The target was the extracellular membrane protein CFEM domain-containing protein.

Target sequence: MKYSFIVAATGFALSLAAELQPWKSGPGGTEEECKKLSLQKARECFDSHEARPATEPKLPWQDGEWKANPRQFKLCNDTHSNPNFKFRPILEQFCGTEIYCNLFDQDKTRVDGLFKSTKHCLDSHEAAP

Starting minibinder sequence: SDLFTEKEKKKVLKKIKKARKNKDLEKLDEIQDDLVKEAWKTRKKLKKDPDDEEILDALQNIFEAEIEANKVHDEVQAELQ

Computed backbone of the complex, before any changes:
Amino acid sequence: MKYSFIVAATGFALSLAAELQPWKSGPGGTEEECKKLSLQKARECFDSHEARPATEPKLPWQDGEWKANPRQFKLCNDTHSNPNFKFRPILEQFCGTEIYCNLFDQDKTRVDGLFKSTKHCLDSHEAAP
Amino acid sequence: SDLFTEKEKKKVLKKIKKARKNKDLEKLDEIQDDLVKEAWKTRKKLKKDPDDEEILDALQNIFEAEIEANKVHDEVQAELQ
């Protein structure tokens, strides 16, 4: 009579891609810590973390209300269309959320890495009024 | 005035040119950070007086300097790789 023992295979075979750090929510979390750094280091800080989770509070939608002023409107258009303009979130406050979020798909090098895509950015905001 | 005038823009452009000559990415990072801080201060003033042409001129000067600093930073970074 033969007894067979089935030994459970213990697999530690991990397929490791580059590991991202988990996002820390709330005060003192990833957003605050990355924003404190210089512009270039803030980008690297955000890029090294997992995406901002959907459980984070929605950010307010900004219409870019300065659009009513012709000079502010022109200044926004001239700056956001320039490929060397790379300032966020001041771009959001100046030009509005739609223009800011669209840059994440159009040219990631011009944004701070806070969002991984235009969709991620838009989904992280309250709906447009 | 404490606004970022054309005179202040010219001073920063000279610093950018010097940092480019020295291929000094750390100095370019400092210039970028200082311009971002200045933009935030100027934007805060603009919210209180959205039609003030001198504040708008200052913001434009800051953005033009930021554009040049970013361009030069990317060019130097590419040269060093």
């Amino acid at each position: 009579m033969k007894y067979s023992f089935i030994v459970a295979a213990t697999g530690f075979a991990l397929s490791l891609a580059a590991e991202l750090q988990p996002w820390k929510s709330g005060p003192g979390g990833t957003e605050e810590e990355c924003k404190k750094l210089s512009l270039q280091k803030a980008r690297e800080c955000f890029d090294s973390h997992e995406a901002r989770p959907a459980t984070e509070p929605k950010l307010p939608w900004q219409d870019g209300e300065w659009k009513a002023n012709p000079r502010q409107f022109k200044l926004c258009n001239d700056t956001h269309s320039n490929p060397n303009f790379k300032f966020r979130p001041i771009l959001e406050q100046f030009c509005g959320t739609e223009i800011y979020c669209n840059l994440f798909d159009q040219d990631k090098t011009r944004v701070d890495g806070l969002f991984k895509s235009t969709k991620h950015c838009l989904d992280s905001h309250e709906a447009a009024p | 005035s404490d606004l970022f005038t054309e005179k202040e823009k010219k001073k920063v452009l000279k610093k950018i040119k010097k940092a480019r000559k020295n291929k000094d990415l750390e100095k370019l990072d400092e210039i970028q950070d200082d311009l971002v801080k200045e933009a935030w201060k100027t934007r805060k003033k603009l919210k209180k007086d959205p039609d003030d042409e001198e504040i708008l001129d200052a913001l434009q000067n800051i953005f033009e300097a930021e554009i040049e600093a970013n361009k030069v930073h990317d060019e130097v970074q590419a040269e060093l790789q």

Every structure and outcome described here came from computational prediction, and none was measured in a laboratory.

Given L56K+L59F, the binder was predicted to bind the target far worse. In the starting design, both leucines lay on the binder's third helix, L56 against target R71 and Q72, and L59 against target L75 and F94. The variant could not be placed reliably on the target. A positive lysine beside the target's arginine and a bulkier ring in a leucine's space were both plausible causes.

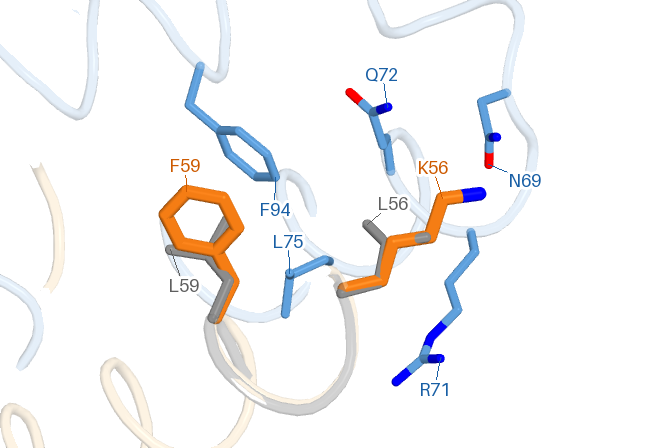
L56K+L59F laid onto the earlier design's pose near target R71, Q72, L75 and F94, with old side chains in gray, new ones in orange and target residues in blue. Here and below, any dashes link polar atoms that lie close in one sampled model; the text follows the consensus of the predictions, so the two can differ.

Swapping in W40N+D57Y+Q60Y+D74Y left a much weaker predicted binder than the starting design. W40, on the binder's second helix, had covered target P89, I90 and Q93. On the third helix, D57 and Q60 had held target R71 by a salt bridge and a hydrogen bond, and D74 had paired with target K86. Tyrosines could not replace those charge pairs, but with no dependable pose, no single swap could be blamed.

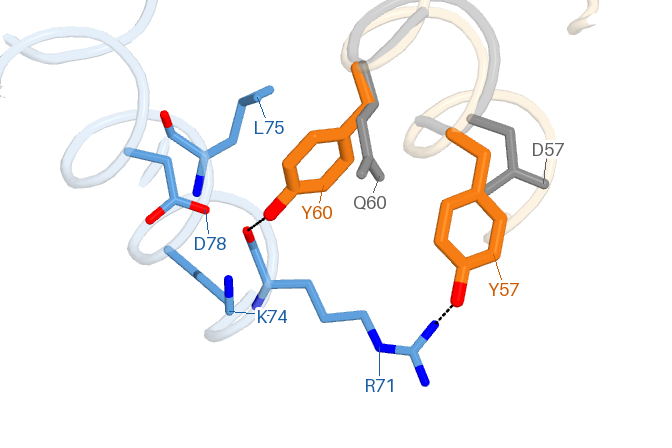
Q60Y and D57Y beside target R71, K74, L75 and D78.

The V36A+E53L variant, modelled in complex with the target, was seemingly a weaker binder. Binder E53, early in the third helix, had formed a salt bridge with target R71, which the uncharged leucine only grazed. On the second helix, A36 met target L37 and S38, whereas V36 had made no consistent contact. The pose also moved, and binder D33 exchanged its hydrogen bond to the target L39 backbone for polar contacts with target S38 and K41. The lost charge pair at R71 was a likely cost, although neither swap was tested alone.

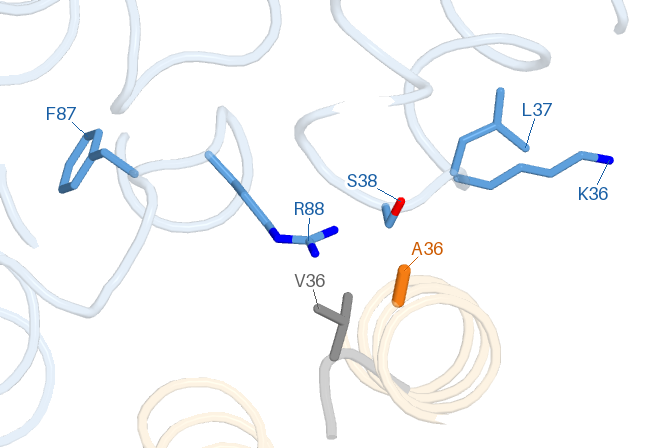
V36A beside target K36, L37, S38, F87 and R88.

The model suggested that D33N+V36P+D57I+F63Y left affinity far lower than that of the starting design. Binder D33 had engaged target S38 and L39, D57 had paired with target R71, and F63, midway along the third helix, had sat among target L75, T79, F85 and F94. No convincing complex emerged. Proline may have distorted the second helix, isoleucine removed the charge facing R71, and tyrosine brought a hydroxyl to a largely nonpolar pocket, so several explanations remained open.

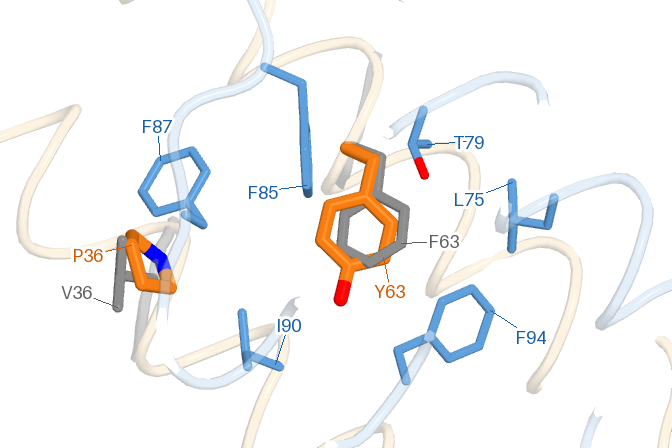
F63Y and V36P laid onto the earlier design's pose, with target L75, T79, F85, F87, I90 and F94.

The binder was next changed by L56I, and what followed was an enhancement of predicted binding. Isoleucine rested against target R71 and Q72, just as leucine had, while binder D29 lost its contact with target Q40. These contacts did not explain the gain, though the differently branched side chain may have fitted the nonpolar stems of R71 and Q72 more closely. L56I was carried forward, and this variant became the current lead.

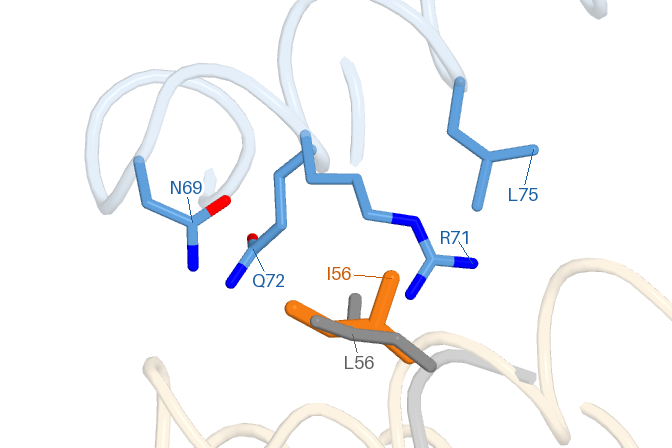
L56I beside target N69, R71, Q72 and L75.

With D57E, the current lead was expected to bind the target worse. Aspartate had formed a salt bridge with target R71, but glutamate found no stable partner, and binder Q60 also lost its hydrogen bond to that arginine. Since the charge was unchanged, side-chain length appeared to matter. The shorter acid probably held R71 where Q60 could reach it too.

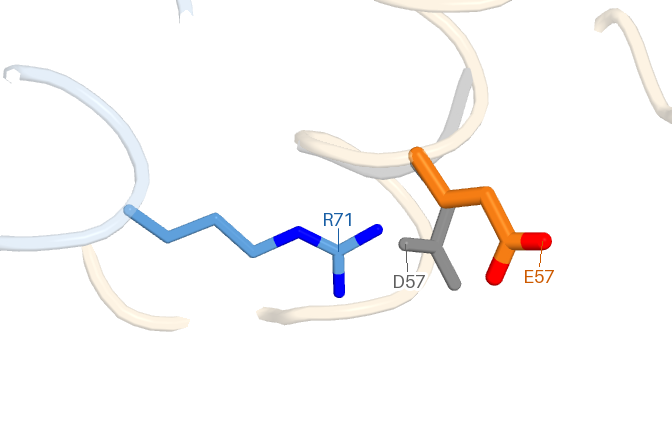
D57E beside target R71.

Swapping in F63S made the current lead a far weaker binder in the prediction. The phenyl ring had packed among target L75, T79, F85 and F94, whereas serine merely brushed L75, T79 and F85. Binder L59 also lost target L75, and a new contact between binder R43 and target F94 did not compensate. This single swap marked position 63 as a likely hydrophobic anchor, whose pocket a small polar side chain left mostly empty.

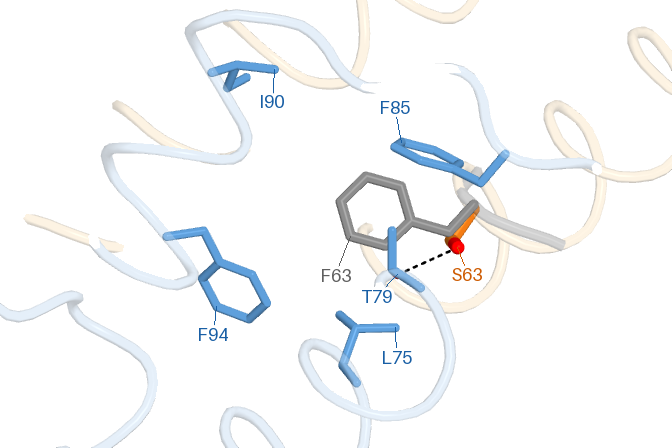
F63S among target L75, T79, F85, I90 and F94.

Modelled with the target, the P50L+F63I variant appeared to be a much weaker binder than the current lead. P50, in the loop between the binder's second and third helices, had made backbone hydrogen bonds to target N69 and Q72, and leucine scarcely reached either. I63 kept target L75, T79 and F85 but missed F94. Binder R43 picked up F94 and lost its hydrogen bond to target Q93. A less rigid loop, an underfilled pocket or both could have accounted for the drop.

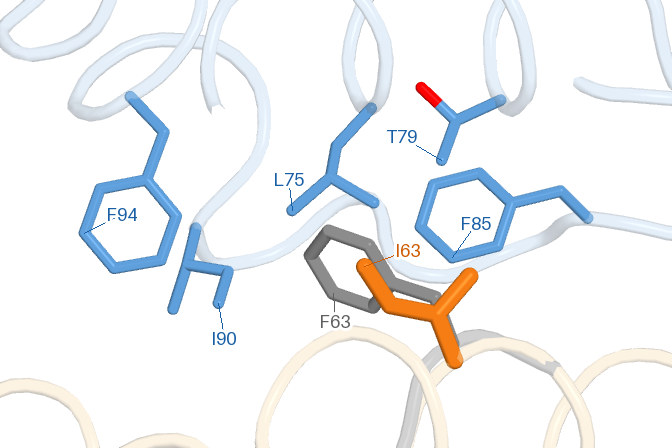
F63I among target L75, T79, F85, I90 and F94.

According to the model, L59S left affinity far lower than before. Binder L59 had packed against target L75 and F94, one helical turn from F63, and with serine there the binder had no well-defined placement. The two residues probably formed a continuous nonpolar surface, which serine was too small and polar to maintain. The earlier loss with L56K+L59F was compatible with a need for leucine's particular size, but did not establish it.

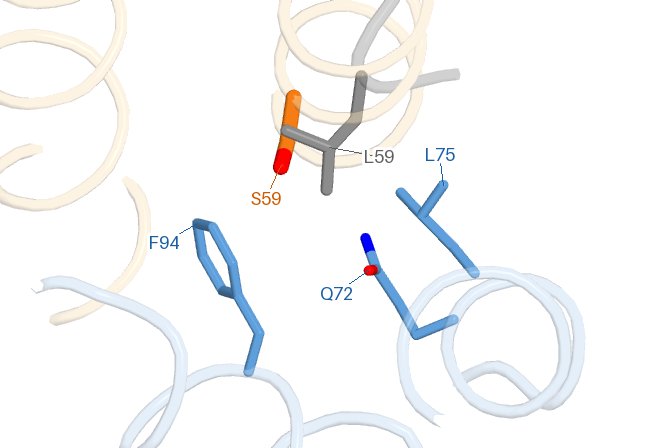
L59S beside target Q72, L75 and F94.

The current lead was then changed by A39V, and the predicted result was impaired binding. On the binder's second helix, alanine had only just reached target I90, and valine packed against it. However, binder D33 lost target S38, W40 lost target Q93, and F63 lost target F94. The extra bulk may have propped the helix away from the target, gaining a local contact at the expense of the wider fit.

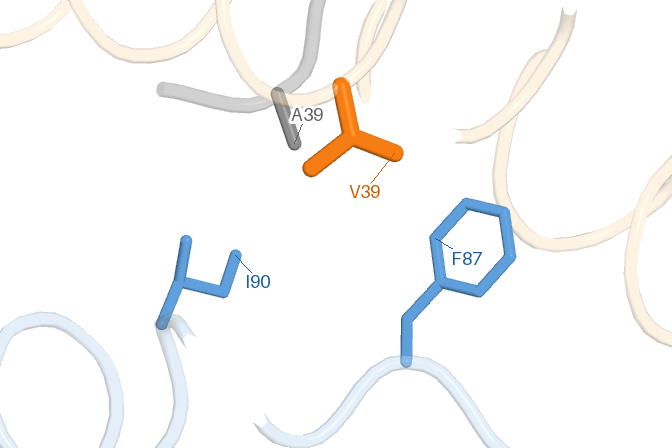
A39V beside target F87 and I90.

Given I67A, the binder was likely to bind worse than the current lead, by the model's estimate. Binder I67, a turn beyond F63, had rested on the target loop carrying N82, N84 and F85. Alanine retained N84 and F85 but fell short of N82. The larger nonpolar side chain presumably covered this edge of the pocket more completely.

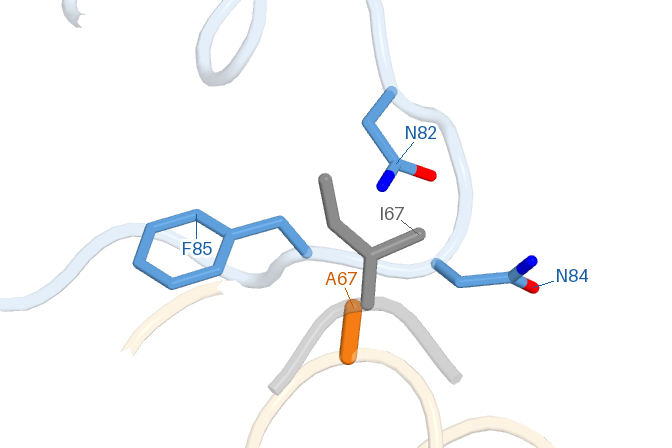
I67A beside target N82, N84 and F85.

Swapping in W40D+H73Y yielded a stronger predicted binder. Aspartate gave up the tryptophan's packing on target P89, I90 and Q93, keeping only marginal contact with I90 and Q93. Late in the binder's third helix, Y73 lay against target Q40 as histidine had, and binder P50 gained contact with target A68. The larger ring may have suited Q40, or removing tryptophan may have let the binder settle differently, but the contacts did not decide the matter. Tryptophan was evidently dispensable here. Both swaps were carried into the current lead.

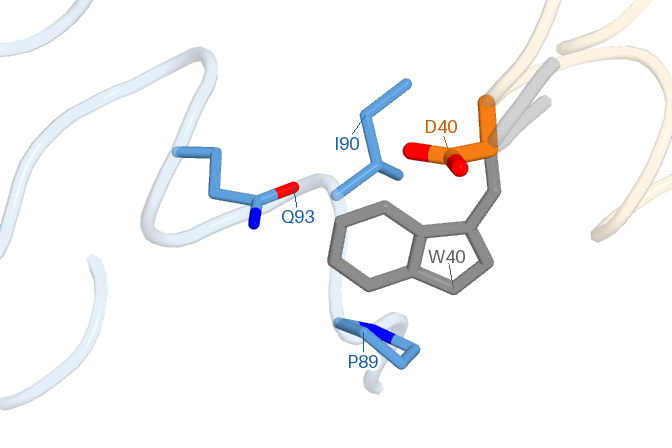
W40D beside target P89, I90 and Q93.

The D57L+F63Y variant, modelled with the target, was seemingly a far weaker binder. In the current lead, D57 paired with target R71, and F63 contacted target L75, T79, F85, I90 and F94. The variant gave no trustworthy pose. Leucine could not form the salt bridge, and the tyrosine hydroxyl may have been crowded or buried without a partner. F63Y had now twice accompanied a swap at position 57, so its own cost remained unknown.

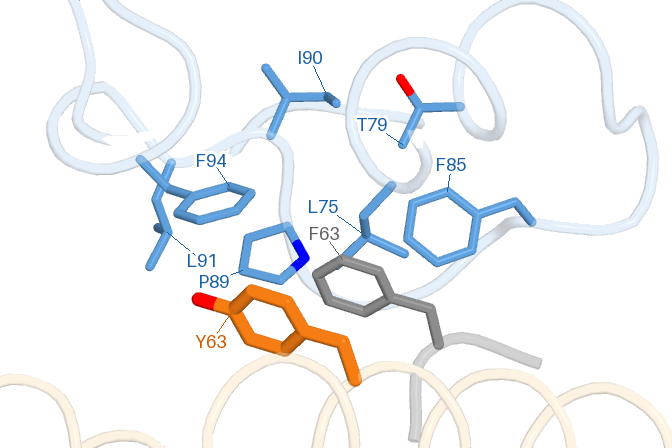
F63Y among target L75, T79, F85, P89, I90, L91 and F94.

The model suggested that Q32M+L46N+D57S+F63V left affinity well below that of the current lead, by a large margin. On the binder's second helix, Q32 had packed on target L39 and hydrogen-bonded to target Q40, while L46 had leaned on target Q72. The other swaps removed the D57 charge facing target R71 and shrank the F63 anchor. The pose again became uncertain. The loss agreed with the single swaps at positions 57 and 63, but could not be apportioned.

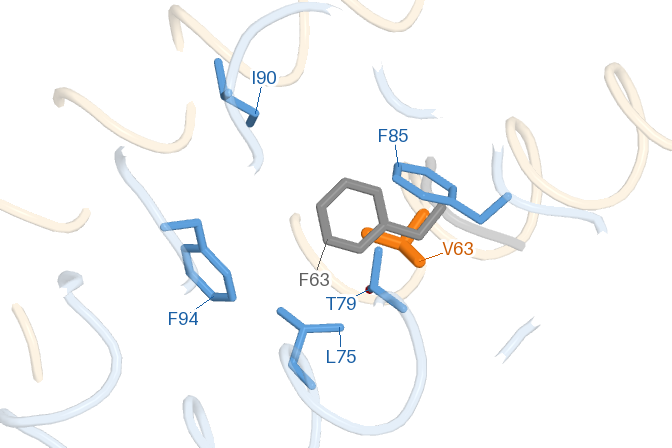
F63V among target L75, T79, F85, I90 and F94.

The binder was changed by V36A+I62V+E64A+E66M, and enhanced binding was predicted to follow. On the third helix, M66 kept the glutamate's contact with target F85 but lost its packing and salt bridge with target R88. A36 lay against R88, as V36 had in the current lead. Binder positions 62 and 64 had no lasting target contact before or after, and binder Q32 lost target L39 and Q40. Methionine may have been a better neighbor for the aromatic F85 than a charged group, though no swap was isolated. The reappearance of V36A suggested that it had not been the main liability in V36A+E53L. All four swaps joined the current lead.

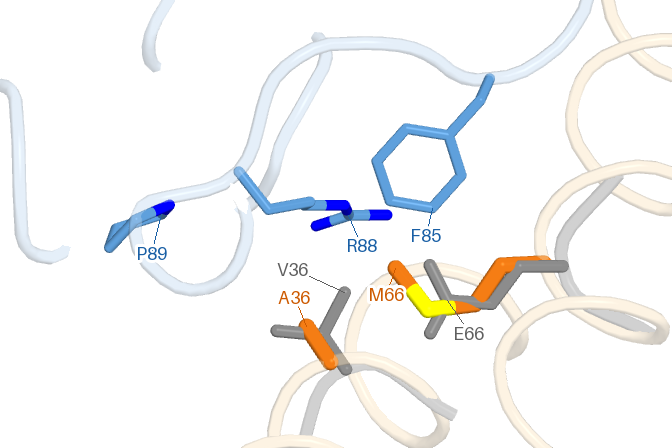
E66M and V36A beside target F85, R88 and P89.

With E53W, the current lead was predicted to bind far worse. Tryptophan packed against target R71 in place of the glutamate's salt bridge, and binder Q60 lost its hydrogen bond to R71. An added contact between binder I67 and target N84 did not offset this. Together with the earlier variant containing E53L, the result implied that nonpolar contact was a poor substitute for negative charge at this position.

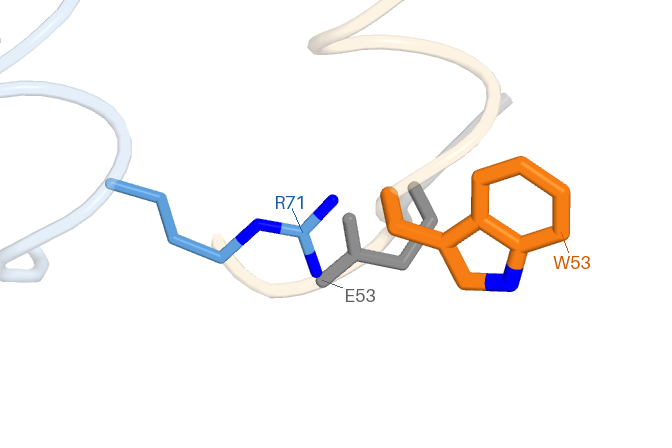
E53W beside target R71.

The best design overall therefore carried V36A+W40D+L56I+I62V+E64A+E66M+H73Y. It was predicted to bind far better than the starting design, and its interface was modelled with confidence.

Final sequence: SDLFTEKEKKKVLKKIKKARKNKDLEKLDEIQDDLAKEADKTRKKLKKDPDDEEIIDALQNVFAAMIEANKVYDEVQAELQ

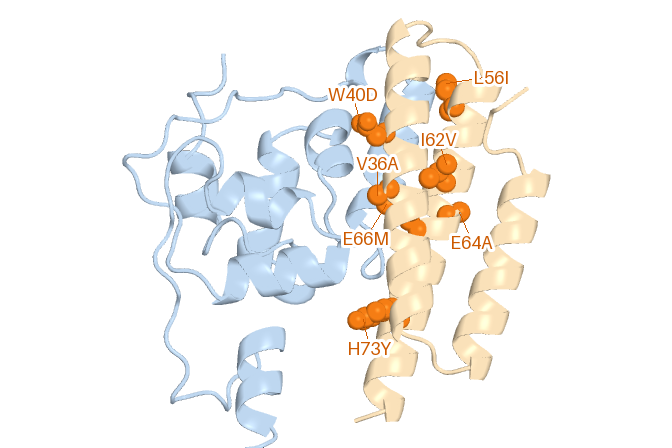
The whole final complex, with the target in pale blue, the binder in pale orange and side chains that differ from the start as orange spheres.

Overall, the predictions favored a binder whose third helix served two neighboring parts of the target. The largely nonpolar patch of target L75, T79, F85 and F94 was best matched by phenylalanine at binder position 63 and leucine at 59, with isoleucine at 67 covering its edge. Target R71 was best met by glutamate at binder position 53, the shorter aspartate at 57 and a hydrogen-bonding glutamine at 60, with isoleucine preferred to leucine at 56. Around this core, the best design kept binder P50 and D51 at target Q72 and N69, R43 and K47 paired with target E65, and D74 paired with target K86, although none of these was tested alone. Methionine at 66, tyrosine at 73, aspartate at 40 and alanine at 36 were favored only as parts of combinations. The predictions argued against small polar residues at 59 or 63, removing or lengthening the acids around target R71, trimming I67 and enlarging A39, and they favored no replacement tried for F63.